A proline, the first of two in a row on an exposed loop, lay at the heart of this site on a cupin domain-containing protein from Hyphomicrobiales. The binder was a nanobody, numbered sequentially along its chain rather than by an antibody convention. All structures, and every verdict on whether a change helped, hurt or left binding alone, came from computation rather than experiment.

Target sequence: MPRPLLIDPKDCADEKWSDPNRGSYRYRQMLSSSVTDSDSFAAGIMAFSAGDQWAVHRHPEAEIYFGLEGEADVEVDGRLYRLKPETLLFIPGGSFHGVPPTPGRFRFFYAFATDRLENISYTFRDEA

Starting nanobody: EVQLVESGGGLVQAGGSLRLSCVASGIIISFISRAWYRQPPGNERDWVATIAGEKEFYADSVKGRFTVSRDNAKNTLYLQMNSLEPEDTATYYCWDFYYNIWGQGTLVTVSS

Structure prediction before any mutation:
Amino acid sequence: MPRPLLIDPKDCADEKWSDPNRGSYRYRQMLSSSVTDSDSFAAGIMAFSAGDQWAVHRHPEAEIYFGLEGEADVEVDGRLYRLKPETLLFIPGGSFHGVPPTPGRFRFFYAFATDRLENISYTFRDEA
Amino acid sequence: EVQLVESGGGLVQAGGSLRLSCVASGIIISFISRAWYRQPPGNERDWVATIAGEKEFYADSVKGRFTVSRDNAKNTLYLQMNSLEPEDTATYYCWDFYYNIWGQGTLVTVSS
């Protein structure tokens, strides 16, 4: 039975996507049943330095991004949305989305309504 | 099949200018983000500039000297490089965000 958790990102592992040609950002998994005694949500922080990117992909799970620092465009289904601090972007399940190269430091909180990040099946547009 | 081909690289003296071109074959998407990256000898690939929609973004090291632009009718991305410095020596790569594809690169050498 999961219990309340207070999680500081400084205590989370600093991770990279497995293929740097598809994702050059770093992220910290803060809530996921693979790293915490939790359920129902996978969430954390993604962090971009200038020129970092996240290739266009989709997955069945809907996702939110909530801006924390800096600002950059996020592409969803071929349209650009400007994410900045205290702005929330809802990404419907199945929508293609990605982050073009950022102009500077850019950080956001992400969350999926799923138990753990590793269960998400990513489909990249370039896999077709 | 979408392909990107860079051209326009070469040897130039410091203070000089070059214009790089990146021709895309296959597909045009007017709101696709495209970017230039460069890889200095013995170093990792660095971001240079991005054009996305009507917006342009530049790395701090090139602001005011480099201009990214595109000609959608010719399916071509450009990088105008002015006031070149020896530190700009690198292989320059064109990248398309939508297809996540890279060109083969064009070498720029800036001599002092």
């Amino acid at each position: 039975m999961p219990r309340p958790l207070l999680i500081d990102p400084k205590d989370c592992a600093d991770e990279k996507w497995s293929d740097p040609n598809r994702g050059s950002y770093r992220y910290r998994q803060m809530l996921s049943s693979s790293v915490t005694d939790s359920d129902s949500f996978a969430a954390g922080i993604m962090a971009f330095s200038a020129g970092d990117q996240w290739a266009v992909h989709r997955h069945p799970e809907a996702e939110i991004y909530f801006g924390l620092e800096g600002e950059a465009d996020v592409e969803v289904d071929g349209r650009l949305y400007r994410l900045k601090p205290e702005t929330l972007l809802f990404i419907p399940g199945g929508s293609f989305h990605g982050v073009p190269p950022t102009p500077g430091r850019f950080r956001f909180f992400y969350a999926f309504a799923t138990d753990r990040l590793e269960n998400i099946s990513y489909t990249f547009r370039d896999e077709a | 099949e979408v392909q990107l081909v860079e051209s326009g690289g070469g040897l130039v003296q410091a203070g000089g200018s070059l214009r790089l071109s990146c021709v895309a074959s296959g597909i045009i998407i007017s709101f696709i983000s495209r970017a230039w990256y460069r890889q200095p000898p013995g170093n990792e690939r660095d971001w240079v500039a991005t054009i996305a929609g009507e917006k342009e973004f530049y790395a701090d090291s090139v602001k005011g000297r480099f201009t990214v632009s595109r000609d959608n009718a010719k399916n071509t991305l450009y990088l105008q490089m002015n006031s070149l410095e020896p530190e700009d020596t690198a292989t320059y790569y064109c990248w398309d965000f939508y297809y996540n594809i890279w060109g083969q690169g064009t070498l720029v050498t800036v001599s002092s």

That proline, the target's P100, was met by the binder's S33 and F97. CDR3 also reached the target's R125 and D126 in a helix, CDR2 lay near its R82 and P103, and framework residues rested against its A50 and G51. Each mutant was made from, and compared with, the best design so far, called the working design.

## Mutant 1: N100R

N100R, in CDR3, was expected to reduce affinity. The binder's asparagine had rested against the target's D126 and hydrogen-bonded to it. Arginine can pair with an aspartate, but this mutant could not be placed reliably, leaving the cause unknown. The starting design was kept.

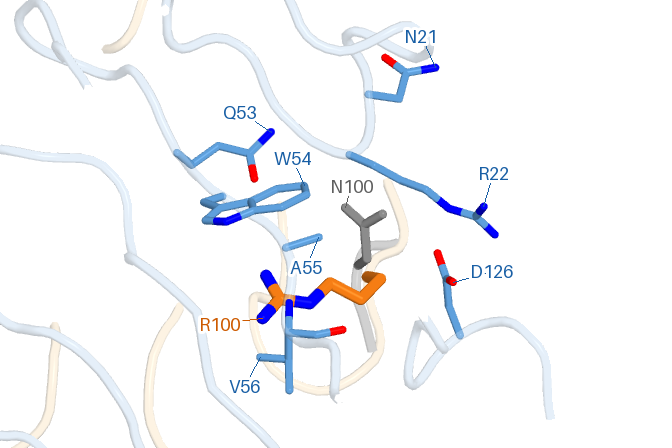
N100R overlaid on the earlier pose near target N21, A55 and D126, with the old side chain gray, the new one orange and target residues blue. These views use one predicted model apiece and draw its polar contacts as dashes; the text counts only contacts that most of the models share.

## Mutant 2: N100K

Lysine at the same position, N100K, was also predicted to lower affinity. It replaced the short, neutral partner of the target's D126 with a long, positive one. The binding geometry was again uncertain, so there were no trustworthy contacts to interpret, and asparagine stayed.

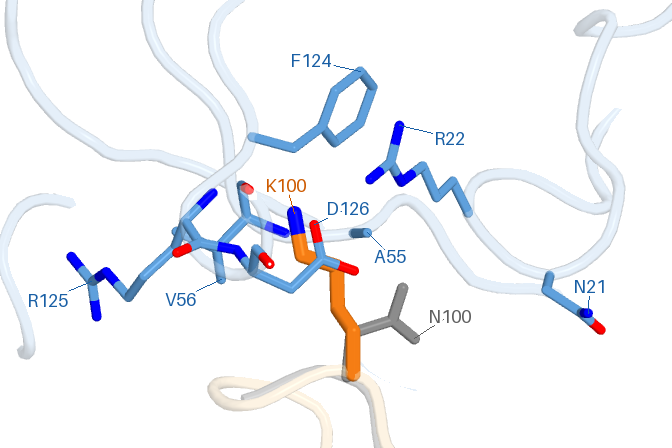
N100K overlaid on the earlier pose, with target F124, R125 and D126.

## Mutant 3: S30E

S30E, in CDR1, was expected to enhance affinity. Neither serine nor glutamate made lasting contact with the target, so the interface did not explain the gain. An indirect effect on the loop's shape or charge was possible. This mutant became the working design.

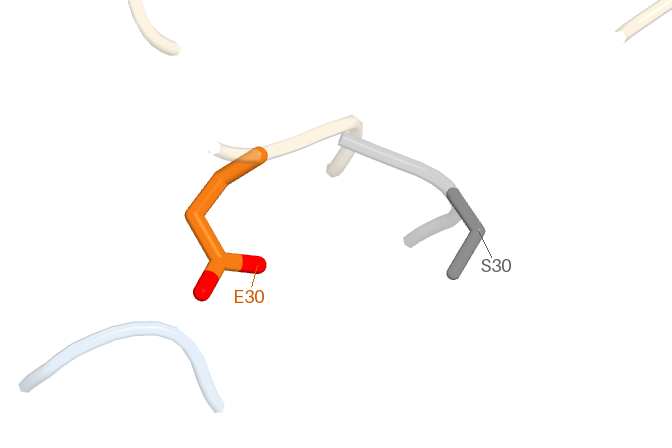
S30E, with the old binder overlaid on the new pose and no target residue close enough to draw.

## Mutant 4: N100R

With E30 in place, N100R was expected to reduce affinity sharply. The binder's N100 had been touching the target's A55 as well as hydrogen-bonding to D126. The arginine mutant had no dependable pose, so what replaced those contacts was unclear. It was dropped.

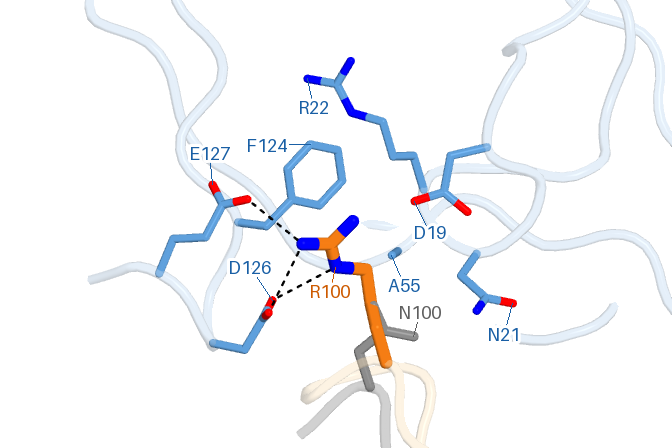
N100R with target N21, A55, F124, D126 and E127.

## Mutant 5: N100W

A large predicted loss of affinity followed N100W. Tryptophan put a bulky, rigid ring where a small amide had met the target's A55 and D126. It may have fitted poorly, but the placement was too uncertain to tell, and the change was discarded.

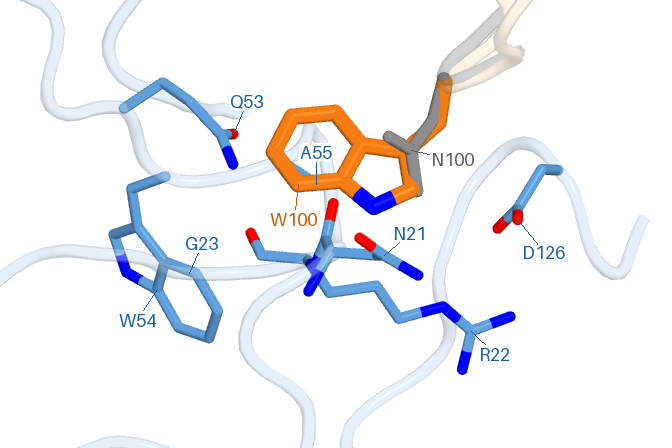
N100W overlaid on the earlier pose, with target Q53, W54, A55 and D126.

## Mutant 6: F97V

F97V, in CDR3, was expected to reduce affinity greatly. The binder's phenylalanine had spanned the target's V56, E75, G98, V99 and P100. Valine is hydrophobic but much shorter, so it plausibly gave up that coverage with nothing in return, although no reliable pose was available to confirm this. F97 stayed.

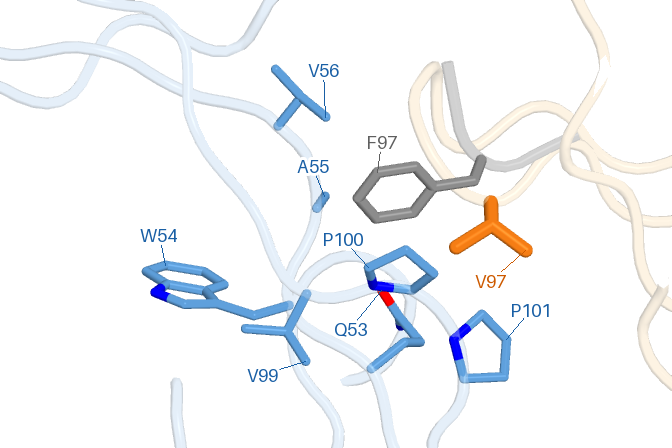
F97V overlaid on the earlier pose, with target V56, V99 and P100.

## Mutant 7: F57Y

Affinity was expected to rise with F57Y, in CDR2. Phenylalanine had simply lain against the target's P103. Tyrosine preserved that contact and added hydrogen bonds to the target's D73 and R82. A hydroxyl can both donate and accept hydrogen bonds, which probably suited this pair of opposite charges. Y57 joined the working design.

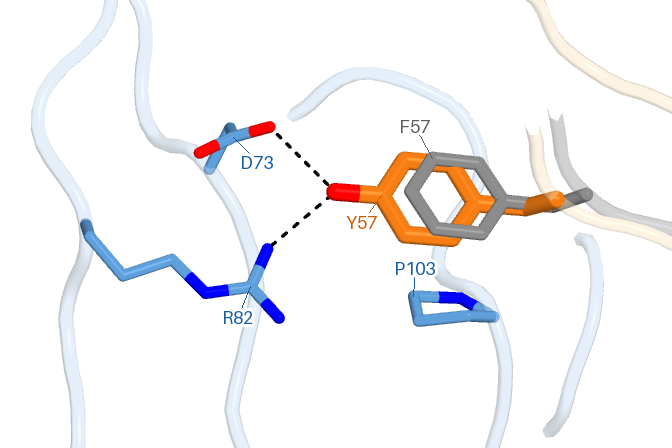
F57Y with target D73, R82 and P103.

## Mutant 8: F97S

F97S left predicted affinity about unchanged. The ring's broad contact disappeared, but the serine hydrogen-bonded to the target's E75, and its backbone bonded to that of the target's V56. Elsewhere, the binder's R45 gained a hydrogen bond to the target's N21, its T50 gained one to the backbone of P101, and its W47 exchanged contact with A50 for T102.

These polar bonds may have offset the lost packing in a way that valine's nonpolar side chain could not support. With no net gain, F97 was retained.

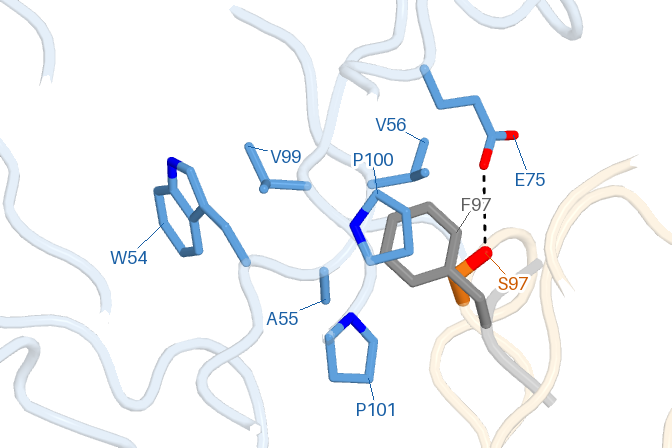
F97S with target V56, E75, V99 and P100.

## Mutant 9: A52V+F97W+Y99G

Together, A52V+F97W+Y99G were expected to enhance affinity greatly. In CDR2, alanine had only grazed the target's D73 and L80, whereas valine settled against both and against P100. In CDR3, tryptophan kept all of phenylalanine's contacts, extended to the target's Q53 and P101, and hydrogen-bonded to Q53 and the backbone of W54. The binder's position 99 only skimmed the target's D126, whether tyrosine or glycine.

Nearby, the binder's T50, K55 and Y98 gained contact with the target's P101, R82 and V56, respectively, while its Y37 and W47 lost P101. Fuller packing and new hydrogen bonds offered a plausible explanation, but no single change could be credited. All three were carried forward.

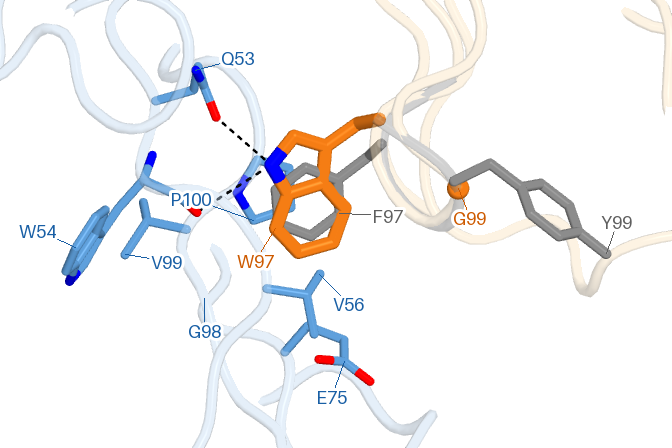
F97W+Y99G with target Q53, W54, V56, E75 and P100.

## Mutant 10: E30W

E30W was predicted to weaken binding. Tryptophan reached the target's G78, whereas the CDR1 glutamate had made no lasting contact. The added contact did not explain the loss, though a large hydrophobic ring may have been less suitable than a charge at this peripheral position. E30 remained.

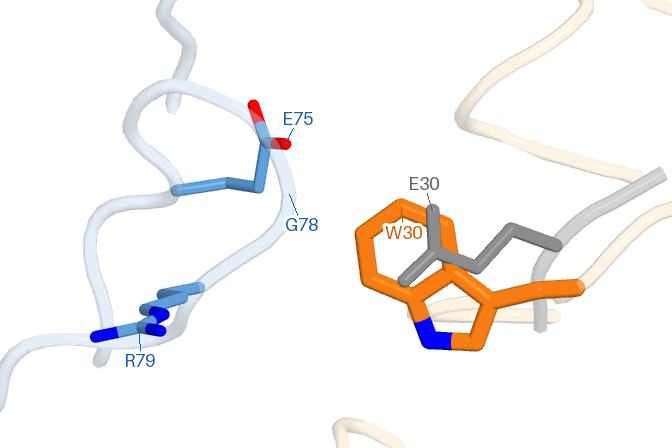
E30W with target E75, G78 and R79.

## Mutant 11: I32E

A steep fall in affinity was expected from I32E, in CDR1. Isoleucine had fitted against the target's E75, G78 and L80. Glutamate lost that packing and brought a negative charge close to E75, so repulsion probably compounded the loss of a hydrophobic contact. The change was rejected.

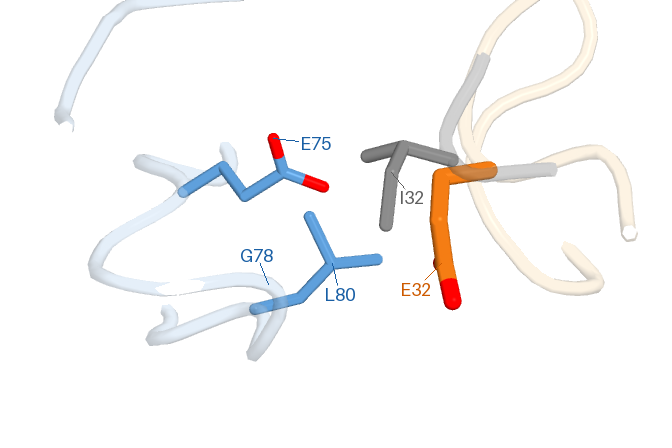
I32E with target E75, G78 and L80.

## Mutant 12: I32Q

The neutral counterpart, I32Q, was expected to reduce affinity too, though less severely. Glutamine only brushed the target's E75 and did not replace isoleucine's contacts with G78 and L80. Taken together, the two mutants suggested that lost packing was costly in itself and that negative charge added to the cost. I32 was kept.

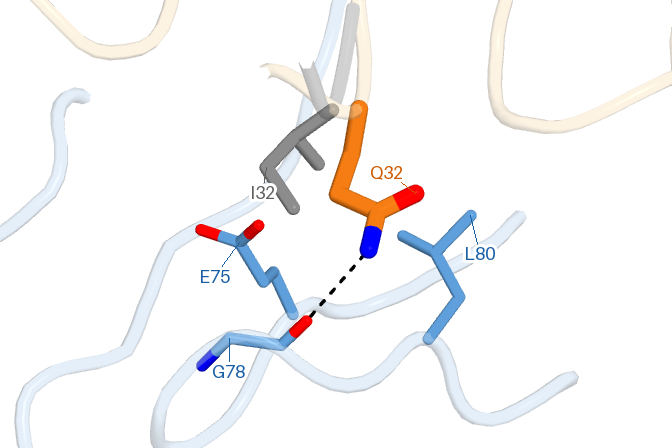
I32Q with target E75, G78 and L80.

## Mutant 13: Y98N

Y98N, in CDR3, lowered predicted affinity. The binder's tyrosine had lain against the target's V56, E75 and R125, while asparagine offered only a hydrogen bond to R125. That bond apparently could not make up for the ring's broad surface, and tyrosine stayed.

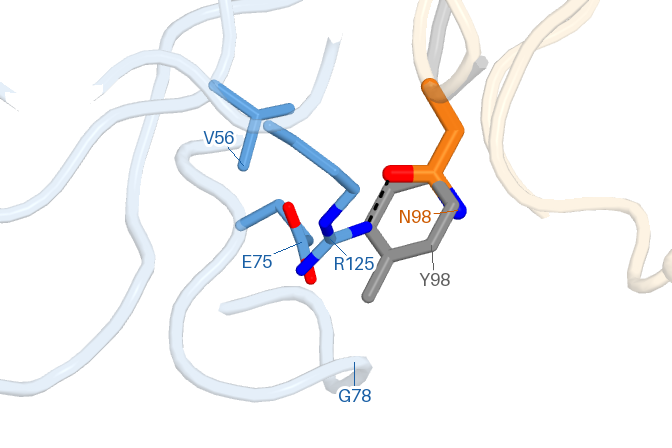
Y98N with target V56, E75 and R125.

## Mutant 14: Y57L

Y57L was expected to reduce affinity substantially. Leucine still touched the target's P103 but lost tyrosine's hydrogen bond to R82. It lacks both the hydroxyl and the flat ring that stacks well on proline, and both losses may have mattered. The working design kept Y57.

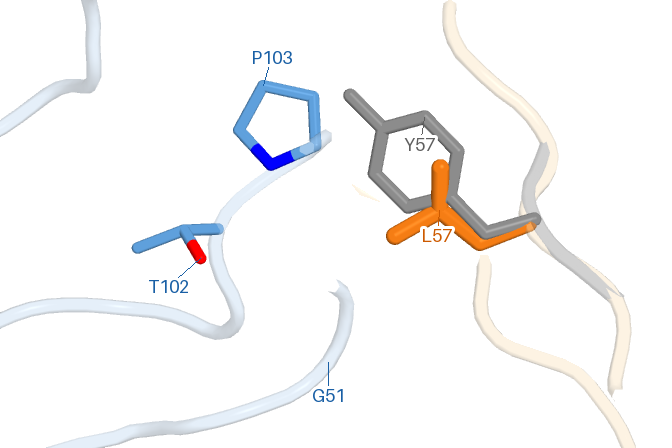
Y57L, with the old binder overlaid on the new pose, near target G51, T102 and P103.

## Mutant 15: Y98S

With Y98S, affinity was expected to drop. Serine made only glancing contact with the target's E75 and R125, and none with V56. As with asparagine, a small polar side chain seemed unable to cover the surface that tyrosine had occupied, and it was not adopted.

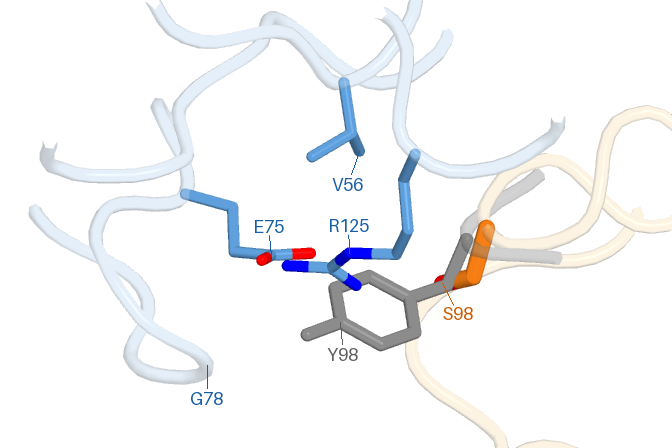
Y98S with target V56, E75 and R125.

## Mutant 16: Y57E

Y57E was expected to reduce affinity. Glutamate kept contact with the target's P103 and replaced the hydrogen bond to R82 with a salt bridge, but it also sat near the negative D73. Repulsion there, along with loss of the ring, may have outweighed the charge pair. Tyrosine, which could bond to either neighbour without bringing a charge, was retained.

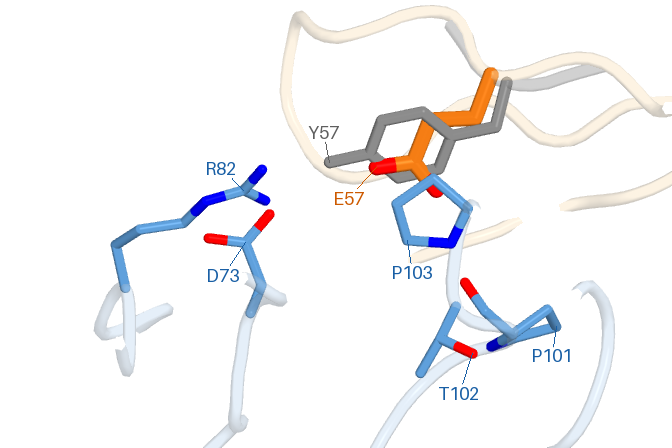
Y57E with target D73, R82 and P103.

## Mutant 17: N100R

Made on the current working design, N100R was expected to enhance affinity. Where asparagine had contacted only the target's D126, arginine formed salt bridges with D126 and E127 and lay against N21, A55 and F124. The binder's Y98 also gained a hydrogen bond to the target's E75, its Y37 and W47 gained contact with G51 and P103, and its K55 lost packing against R82.

Arginine's reach and charge suited the acidic helix, yet the same change had twice been predicted to hurt. Since its previous test, the binder had acquired F57Y and A52V+F97W+Y99G. These may have steadied the pose or reshaped CDR3, though which mattered was unknown. R100 was carried forward.

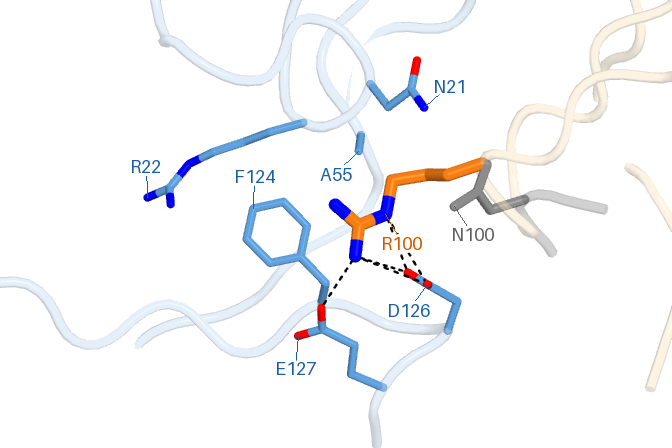
N100R with target N21, A55, F124, D126 and E127.

## Mutant 18: V52F

V52F, in CDR2, was predicted to reduce affinity. Phenylalanine touched the same target residues as valine, namely D73, L80 and P100. However, the binder's I32 lost contact with L80, its Y57 lost the hydrogen bond to R82, and its R100 lost contact with N21. The larger ring probably displaced other parts of the interface, so valine stayed.

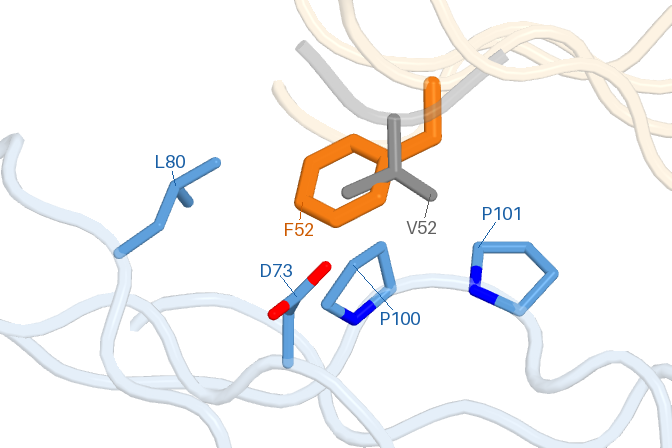
V52F with target D73, L80, P100 and P101.

## What the target favored

The best design overall was mutant 17, carrying S30E+A52V+F57Y+F97W+Y99G+N100R. Its interface was modelled with confidence, and it was expected to bind far more strongly than the starting nanobody.

Final nanobody: EVQLVESGGGLVQAGGSLRLSCVASGIIIEFISRAWYRQPPGNERDWVATIVGEKEYYADSVKGRFTVSRDNAKNTLYLQMNSLEPEDTATYYCWDWYGRIWGQGTLVTVSS

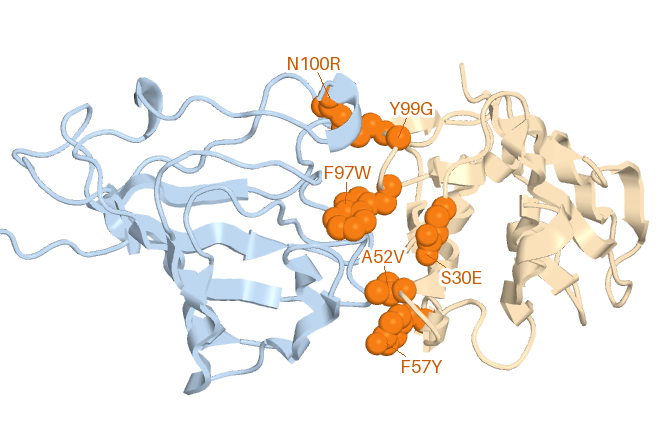
The final complex, with the target pale blue, the binder pale orange and side chains that differ from the start shown as orange spheres.

The predictions favored close packing around the target's P100 and P101, with polar bonds at the margins. Tryptophan at binder position 97 and valine at 52 supplied much of that packing, although they arrived together with G99 and their separate worth was not established. Isoleucine at 32 suited the target's L80. Tyrosine was preferred at 57, where it joined P103 to the D73 and R82 pair, and at 98, where it covered V56, E75 and R125. The binder's Y37, W47 and W95 provided supporting contacts throughout.

Arginine at binder position 100 was favored opposite the target's D126 and E127, but only once the other changes were present. Glutamate at 30 was preferred without any lasting contact.

The predictions argued against acidic side chains near the target's E75 or D73, polar replacements at binder position 32, small ones at 98 and loss of the ring at 57. They also disfavored valine at 97 and bulky rings at 30 and 52, as well as lysine or tryptophan at 100 in the early designs where these were tried.